The site on this Paenibacillaceae thymidylate kinase posed a mixed chemical problem: aromatic and aliphatic side chains lay among acids, amides and lysines, mostly on helices and a short strand. A binder had to cover the greasy patches without stranding the polar groups between them.

Target sequence: MIIISVEGIDASGKETQVNKLFLALKKKGHDVAVAGFPRYHTPIGQVLLGYFQGDISLTTEAVHMLLEADRQDFMEDILLYEETGCDFLILDRFTLSNLAFGVARGVDLDWLRGLAKKIRQPDLTFILDISAETSFNRKPERDILEMDEELQRRARVVYQTLARRLSDEEDRLIQVIDANTATPDEIHEVLMSHIETLYLGAQFPEVAAEE

The starting binder, a 65-residue minibinder with two helices facing the site: MSEEDKEEERIRKKIKILLQRAIASLKFRLENLGKYMSPEDYELLKAVLEYFENKYKRFKEEYES

Here is the predicted structure of the unmutated complex.
């Protein structure tokens, strides 16, 4: 099973791209699943929803612990998808969001990385890079964290830093995609090109080993 | 029951759980967060939900009739 995550600041087009990828891979005959984070329908997700809507108060570290607990609790579903023959699992945010927004809020990176140590990471991550200005122009109505333009600006910088650092330190495949001016269909074709390259490498290991 | 029949039943139960969880998650997002989505994103999410709902319907017709 190939796990793909789509990341970026708010209004970067993550959900659009996840859903386009799902439909395209299904049309190619693959068994495909999707998940979005936080999983707001779960008990953990309900606490996080209350926080993001401003209905409850939590400390910054408690929020980031709960965000990672939501991903950790999803490990059962990942195992079930593998056991049942899923080909692609496409994630709208995953552990990288917690790192990016946590660091942008002043939480220690090594502490945040420690929370994710037992979580299976995606095989391929796309960061849809937009400016904070583009983010706010696309989506004027927002939750409590989305309303903080400076937080979005800092999170964008952290995403770019993490793309380089985690690729080097954790041998992760992370692609930063410029999503400021490209159309949704143009972005989709770029993402599909990367996925097809990864899929061919999984089918033909000797071709992938040339790298 | 044969060991093969028991294993097929275990796999079917796992598929059912995953379909139910996927549908619950997508329905929640559509019903509670849909007001924050563009019309295009709303229709894409609805199309994804319809795929899982149809898959679950076919699963029930094949294995739970």
């Amino acid at each position: 099973m190939i796990i793909i995550s789509v990341e970026g600041i708010d209004a970067s087009g993550k959900e659009t791209q996840v859903n386009k990828l799902f439909l395209a891979l299904k049309k190619k005959g693959h068994d495909v699943a999707v998940a979005g984070f936080p999983r707001y329908h779960t008990p953990i997700g309900q606490v996080l929803l209350g926080y993001f809507q401003g209905d409850i108060s939590l400390t910054t570290e408690a929020v980031h612990m709960l965000l990672e607990a939501d991903r950790q609790d999803f490990m059962e579903d990942i195992l079930l998808y593998e056991e049942t023959g899923c080909d692609f699992l496409i994630l709208d945010r995953f552990t990288l969001s917690n790192l990016a927004f946590g660091v942008a809020r002043g939480v220690d990176l090594d502490w945040l990385r420690g929370l994710a140590k037992k979580i299976r990471q995606p095989d391929l991550t796309f960061i849809l890079d937009i400016s904070a200005e583009t983010s706010f122009n696309r989506k004027p109505e927002r939750d409590i964290l989305e309303m903080d333009e400076e937080l979005q600006r800092r999170a964008r910088v952290v995403y770019q830093t993490l793309a380089r650092r985690l690729s080097d330190e954790e041998d992760r495949l992370i692609q930063v995609i410029d999503a400021n001016t490209a159309t949704p269909d143009e972005i989709h074709e770029v993402l599909m090109s990367h996925i097809e390259t990864l899929y061919l490498g999984a089918q033909f290991p000797e071709v992938a080993a040339e790298e | 029951m044969s060991e093969e029949d028991k294993e097929e039943e275990r796999i079917r139960k796992k598929i059912k759980i995953l379909l139910q969880r996927a549908i619950a998650s997508l329905k929640f997002r559509l019903e509670n967060l849909g007001k924050y989505m563009s019309p295009e994103d709303y229709e894409l999410l609805k199309a994804v939900l319809e795929y899982f709902e149809n898959k679950y319907k076919r699963f029930k017709e094949e294995y739970e009739s």

All structures and binding verdicts here came from computation, not experiment. Each step mutated the incumbent, the best design so far. Mutated residues belong to the binder, and the partners they touch belong to the target.

## Step 1: K14R and L44E

Binder Lys14 lay against Leu80 and paired with Glu83, while Leu44 rested on Thr16, Asn19 and Lys20. Mutating both was predicted to be severely deleterious, and the starting design stayed. No reliable pose emerged. Burying a carboxylate in place of leucine may have been costly, but the two mutations could not be separated.

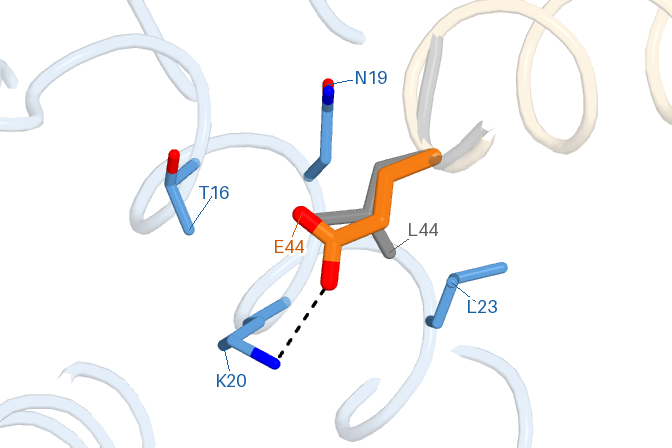
L44E beside target Thr16, Asn19, Lys20 and Leu23, with the old side chain gray, the new orange and target residues blue. Throughout, dashed lines are the polar contacts of just the one model drawn; some don't hold up in repeat predictions, and the text doesn't count them.

## Step 2: I11Q

Binder Ile11, on the first helix, only grazed Glu83 and Thr84. With glutamine there, predicted affinity increased, and the mutation was kept. The amide hydrogen-bonded to the backbone of Glu83, and binder Lys14 gained contact with Thr84. This peripheral position apparently suited a polar partner for the main chain.

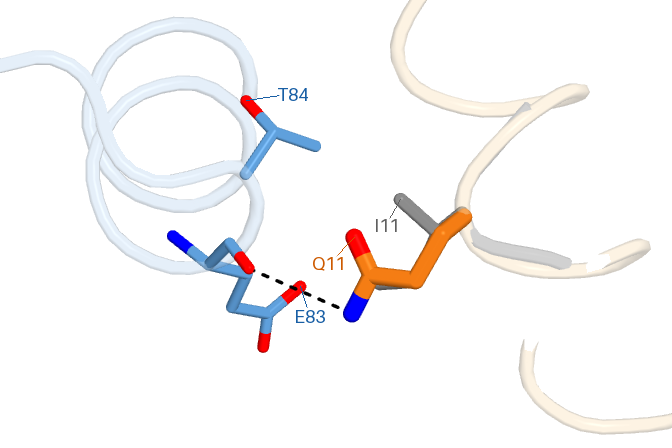
I11Q with target Glu83 and Thr84.

## Step 3: R29T

Binder Arg29 leaned on Glu15 and formed a salt bridge with it. The threonine variant was predicted to bind far worse and was discarded. It could not be placed with confidence, probably because threonine has neither the reach nor the charge to engage that carboxylate.

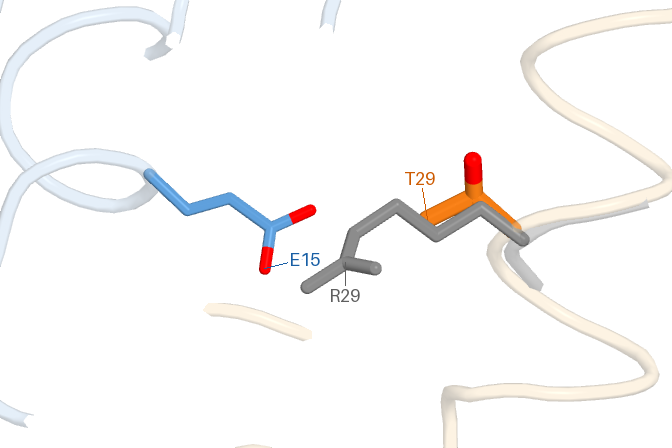
R29T near target Glu15, with the variant superimposed on the earlier pose.

## Step 4: F28Y and D41N

Binder Phe28 nestled against Tyr40, His41 and Leu49, and Asp41, on the second helix, hydrogen-bonded to Thr16. The modelled interface improved, and both mutations were carried forward. Tyr28 gave up Leu49 but added a hydrogen bond to Gln46. Asn41 bonded to Glu15 and Asn19 while still touching Thr16. Either the added hydroxyl or the removal of a negative charge beside Glu15 could have accounted for the gain.

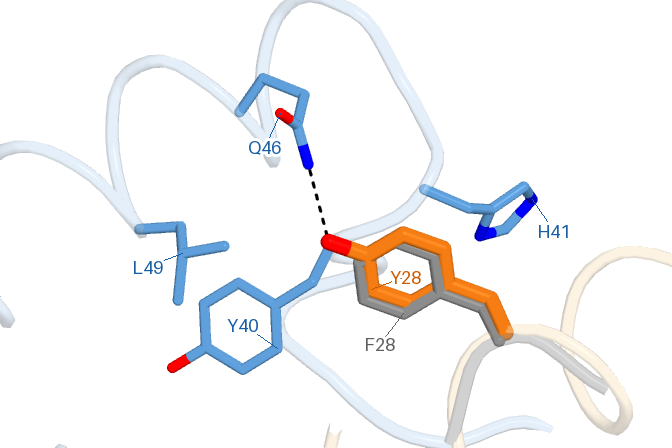
F28Y among target Tyr40, His41, Gln46 and Leu49.

## Step 5: Y28W and Y36Q

Binder Tyr28 held Tyr40, His41 and Gln46, while Tyr36 touched Ile144. The pair was predicted to be neutral, leaving the incumbent in place. Trp28 traded the Gln46 hydrogen bond for contact with Leu49, and Gln36 merely brushed Lys139. Extra nonpolar surface may have offset what was lost.

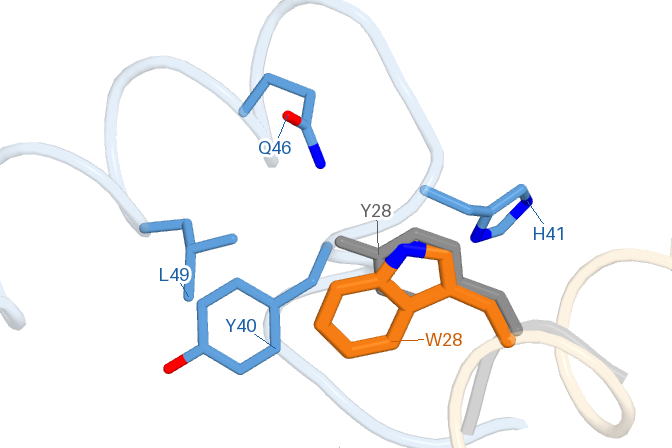
Y28W with target Tyr40, His41, Gln46 and Leu49.

## Step 6: K55P

Binder Lys55, late in the second helix, formed a salt bridge with Asp31. Predicted affinity decreased with proline, which was rejected. Pro55 had no lasting partner, although binder Tyr51 picked up Leu23 and Phe52 picked up Val34. Both the missing charge and proline's disruption of helical hydrogen bonding were plausible causes.

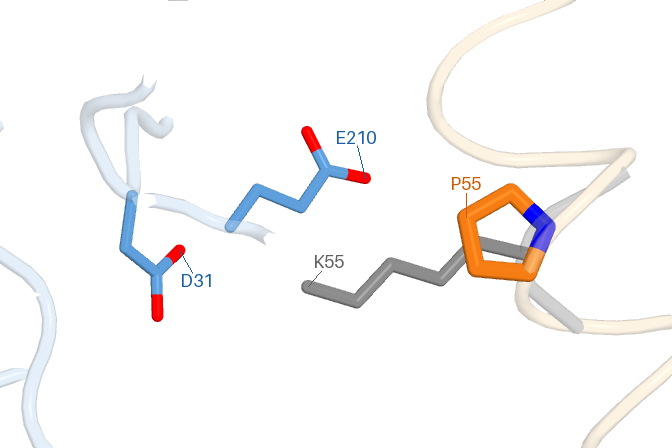
K55P with target Asp31 and Glu210.

## Step 7: R21Y and L33F

Binder Arg21 bridged Glu76 and Asp77, and Leu33 sat against Tyr40. These mutations were predicted to be highly damaging, so the incumbent stood. Tyr21 scarcely reached His41 and Asp77, and binder Leu18 lost Asp77, whereas Phe33 retained Tyr40. Leaving the acidic patch without its cation seemed the likelier cause.

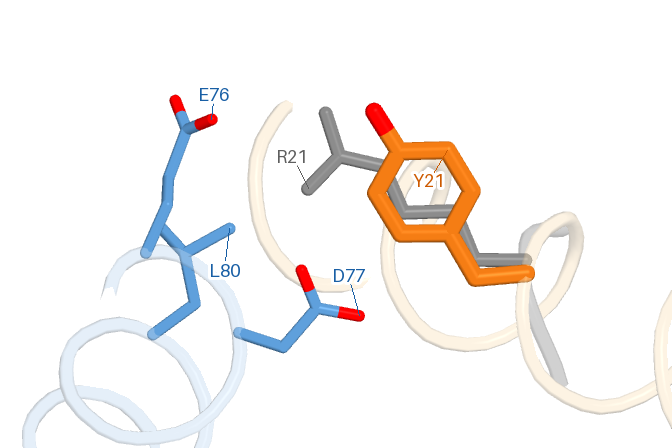
R21Y facing target Glu76, Asp77 and Leu80.

## Step 8: A22Q and L33F

Binder Ala22 made only glancing contact with Tyr81, and Leu33 still sat against Tyr40. This combination was predicted to be advantageous and became the incumbent. Gln22 reached across to Val34, hydrogen-bonding to its backbone and to Tyr81, while Phe33 covered both Tyr40 and Leu49. Neither could claim sole credit, but the presence of L33F here pointed further to R21Y as the previous step's problem.

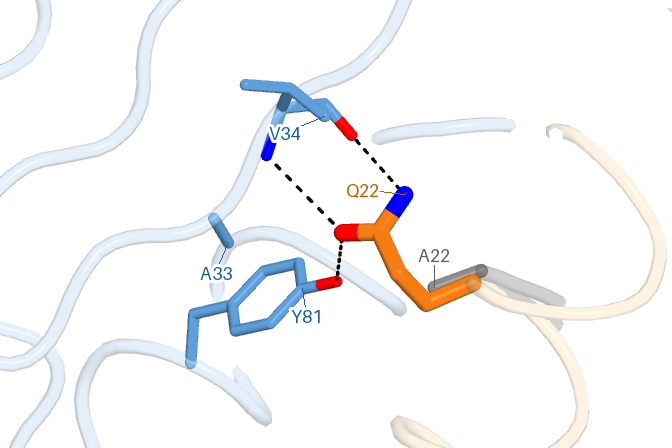
A22Q with target Ala33, Val34 and Tyr81.

## Step 9: V48I and F52L

Binder Val48 fitted against Asn19, Phe22 and Leu23, with Phe52 also on Phe22. The double mutation was predicted to be tolerated, without displacing the incumbent. Ile48 kept the same partners, Leu52 hardly met Phe22, and nearby contacts reshuffled. This patch seemed to accept modest hydrophobic exchanges.

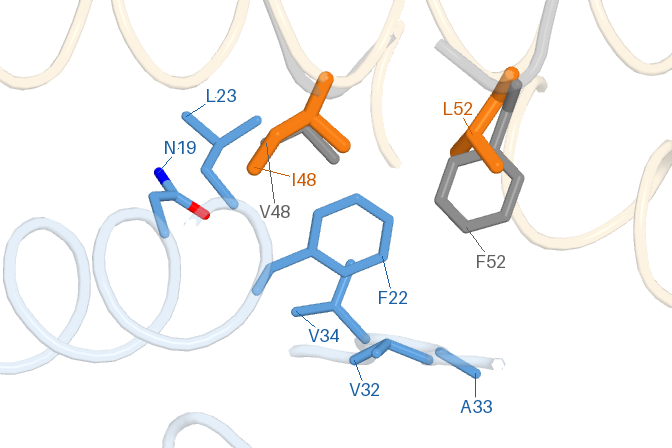
V48I and F52L near target Asn19, Phe22, Leu23 and Val34.

## Step 10: M37V and L45P

Binder Met37, in the connecting loop, skimmed Glu15, and Leu45 skimmed Glu15 and Asn19. The modelled interface deteriorated sharply, and neither mutation was kept. Both new residues remained marginal, but binder Asn41 lost its bond to Glu15 and binder Glu40 its salt bridge to Lys20. Proline may have distorted the second helix and displaced these neighbours.

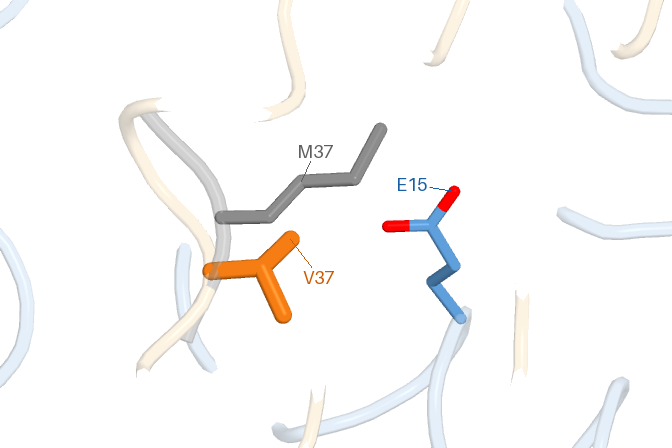
M37V beside target Glu15.

## Step 11: Y51H

Binder Tyr51 lay across Phe22 and Lys26. Histidine left predicted affinity essentially unchanged and was not adopted. It touched the same residues, suggesting that a smaller ring sufficed and the phenolic hydroxyl contributed little.

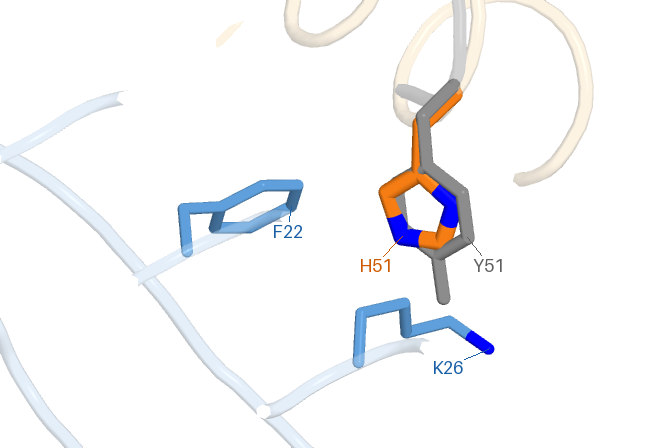
Y51H against target Phe22 and Lys26.

## Step 12: Q11L and F52W

Binder Gln11 hydrogen-bonded to the Glu83 backbone, and Phe52 contacted Phe22. The variant was predicted to bind worse and was set aside. Leu11 settled on Thr84, which binder Lys14 no longer touched, and Trp52 extended to Ala33. Losing the backbone bond was a plausible cause, consistent with step 2, though the tryptophan may have contributed.

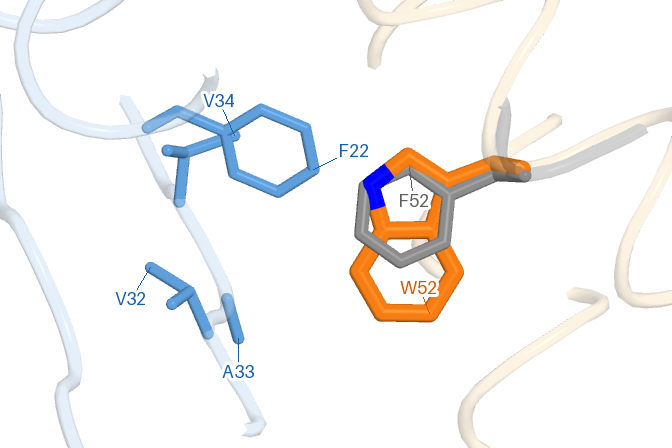
F52W with target Phe22, Val32, Ala33 and Val34.

## Step 13: L18V and L45D

Binder Leu18 was seated among Asp77, Leu80 and Tyr81, while Leu45 lay at the fringe of Glu15 and Asn19. Together the mutations were predicted to be deleterious, and the incumbent remained. Val18 exchanged Asp77 for Thr84. Asp45 hydrogen-bonded to Asn19 but brought negative charge close to Glu15. Repulsion, a poorer fit by the shorter valine, or both could have been responsible.

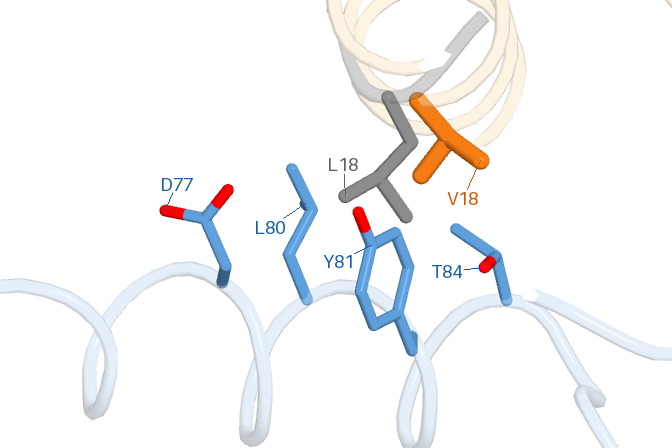
L18V among target Asp77, Leu80, Tyr81 and Thr84.

## Step 14: R29G

Binder Arg29 still paired with Glu15. With glycine, predicted affinity fell steeply, and the mutation was dropped. The binder adopted a different pose, in which Gly29 only grazed His41. Glycine can also loosen a helix, but together with the threonine result this suggested that the salt bridge helped fix the binder's orientation.

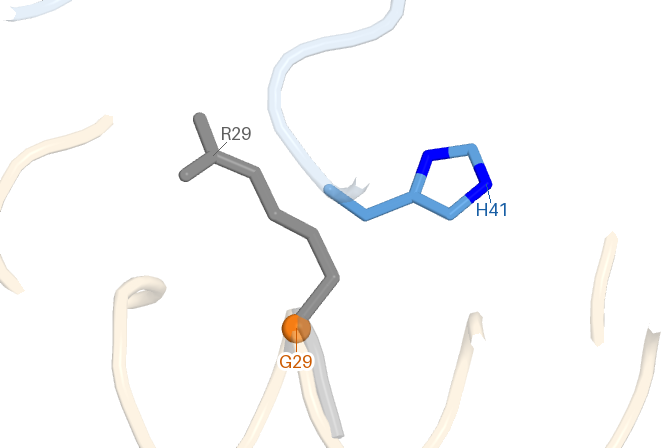
R29G near target His41, with the old binder superimposed on the variant's pose.

## Step 15: Y36N and V48F

Binder Tyr36 now rested on Glu141, and Val48 on Asn19, Phe22 and Leu23. The outcome was a much poorer modelled interface, so neither mutation survived. Asn36 had no consistent partner. Phe48 kept valine's contacts, but the salt bridge from binder Glu40 to Lys20 disappeared, as did the packing of binder Gln22 against Val34. The bulky ring may have wedged the surfaces apart, although its effect was not isolated.

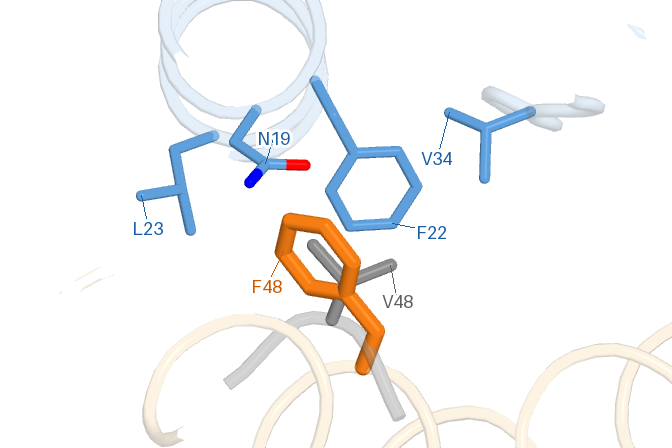
V48F with target Asn19, Phe22, Leu23 and Val34.

## Step 16: Y36R

Binder Tyr36, with its contact to Glu141, was next mutated alone. Arginine was predicted to be neutral, and tyrosine stayed. Despite its complementary charge, Arg36 only brushed the glutamate, so this position appeared to contribute little.

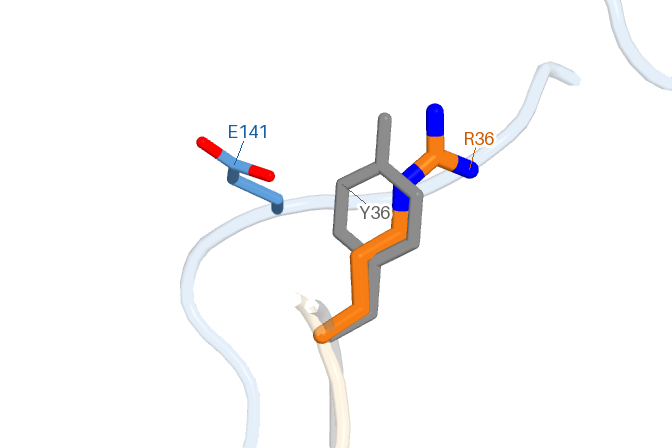
Y36R beside target Glu141.

## Step 17: L18F and Y36K

Binder Leu18 touched Asp77, Leu80 and Tyr81, and Tyr36 touched Glu141. Predicted affinity decreased, and the incumbent was retained. Phe18 exchanged Asp77 for Ala33, binder Lys14 and Gln22 lost packing against Thr84 and Val34 respectively, and Lys36 hardly reached Glu141. Given the tolerance of arginine at position 36, the ring at position 18 was the stronger suspect.

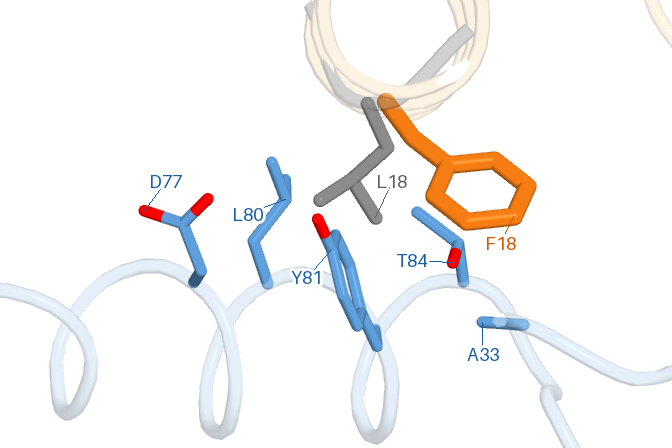
L18F among target Ala33, Asp77, Leu80, Tyr81 and Thr84.

## Step 18: V48W

Binder Val48 occupied the patch formed by Asn19, Phe22 and Leu23. Tryptophan was predicted to be strongly damaging and was rejected. The indole left Leu23 and reached target Val18 and Val34, while binder Glu40 and Asn41 lost their links to Lys20 and Glu15. As suspected for phenylalanine, excess bulk probably pushed the second helix out of position.

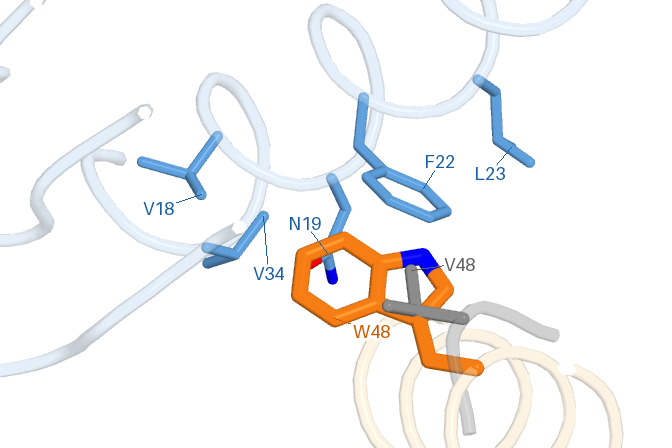
V48W with target Val18, Asn19, Phe22, Leu23 and Val34.

## The final design

The best design was the incumbent from step 8, carrying I11Q, A22Q, F28Y, L33F and D41N. It was predicted to bind far better than the start, with a confidently modelled interface.

Final sequence: MSEEDKEEERQRKKIKILLQRQIASLKYRLENFGKYMSPENYELLKAVLEYFENKYKRFKEEYES

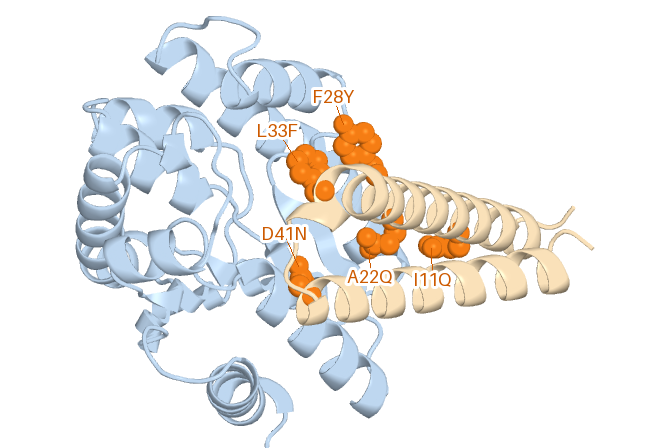
The final complex, with the target pale blue, the binder pale orange and side chains differing from the start as orange spheres.

## What the target wants

The predictions favored cations facing the target's acids: binder Arg29 at Glu15 most clearly, with Arg21 at Glu76 and Asp77, and Lys55 at Asp31. They favored neutral amides where hydrogen-bond partners were available, with binder Gln11 and Gln22 reaching the target backbone and Asn41 engaging Glu15 and Asn19.

The preferred nonpolar contacts were aromatics at binder positions 28 and 33 around target Tyr40, leucines at 18 and 44, and valine or isoleucine at 48 against target Phe22. Binder positions 36 and 51 looked more forgiving. The models argued against removing the arginines, putting large rings at 48, introducing proline into the second helix, or placing acids at 44 and 45, though several of these inferences rested on paired mutations.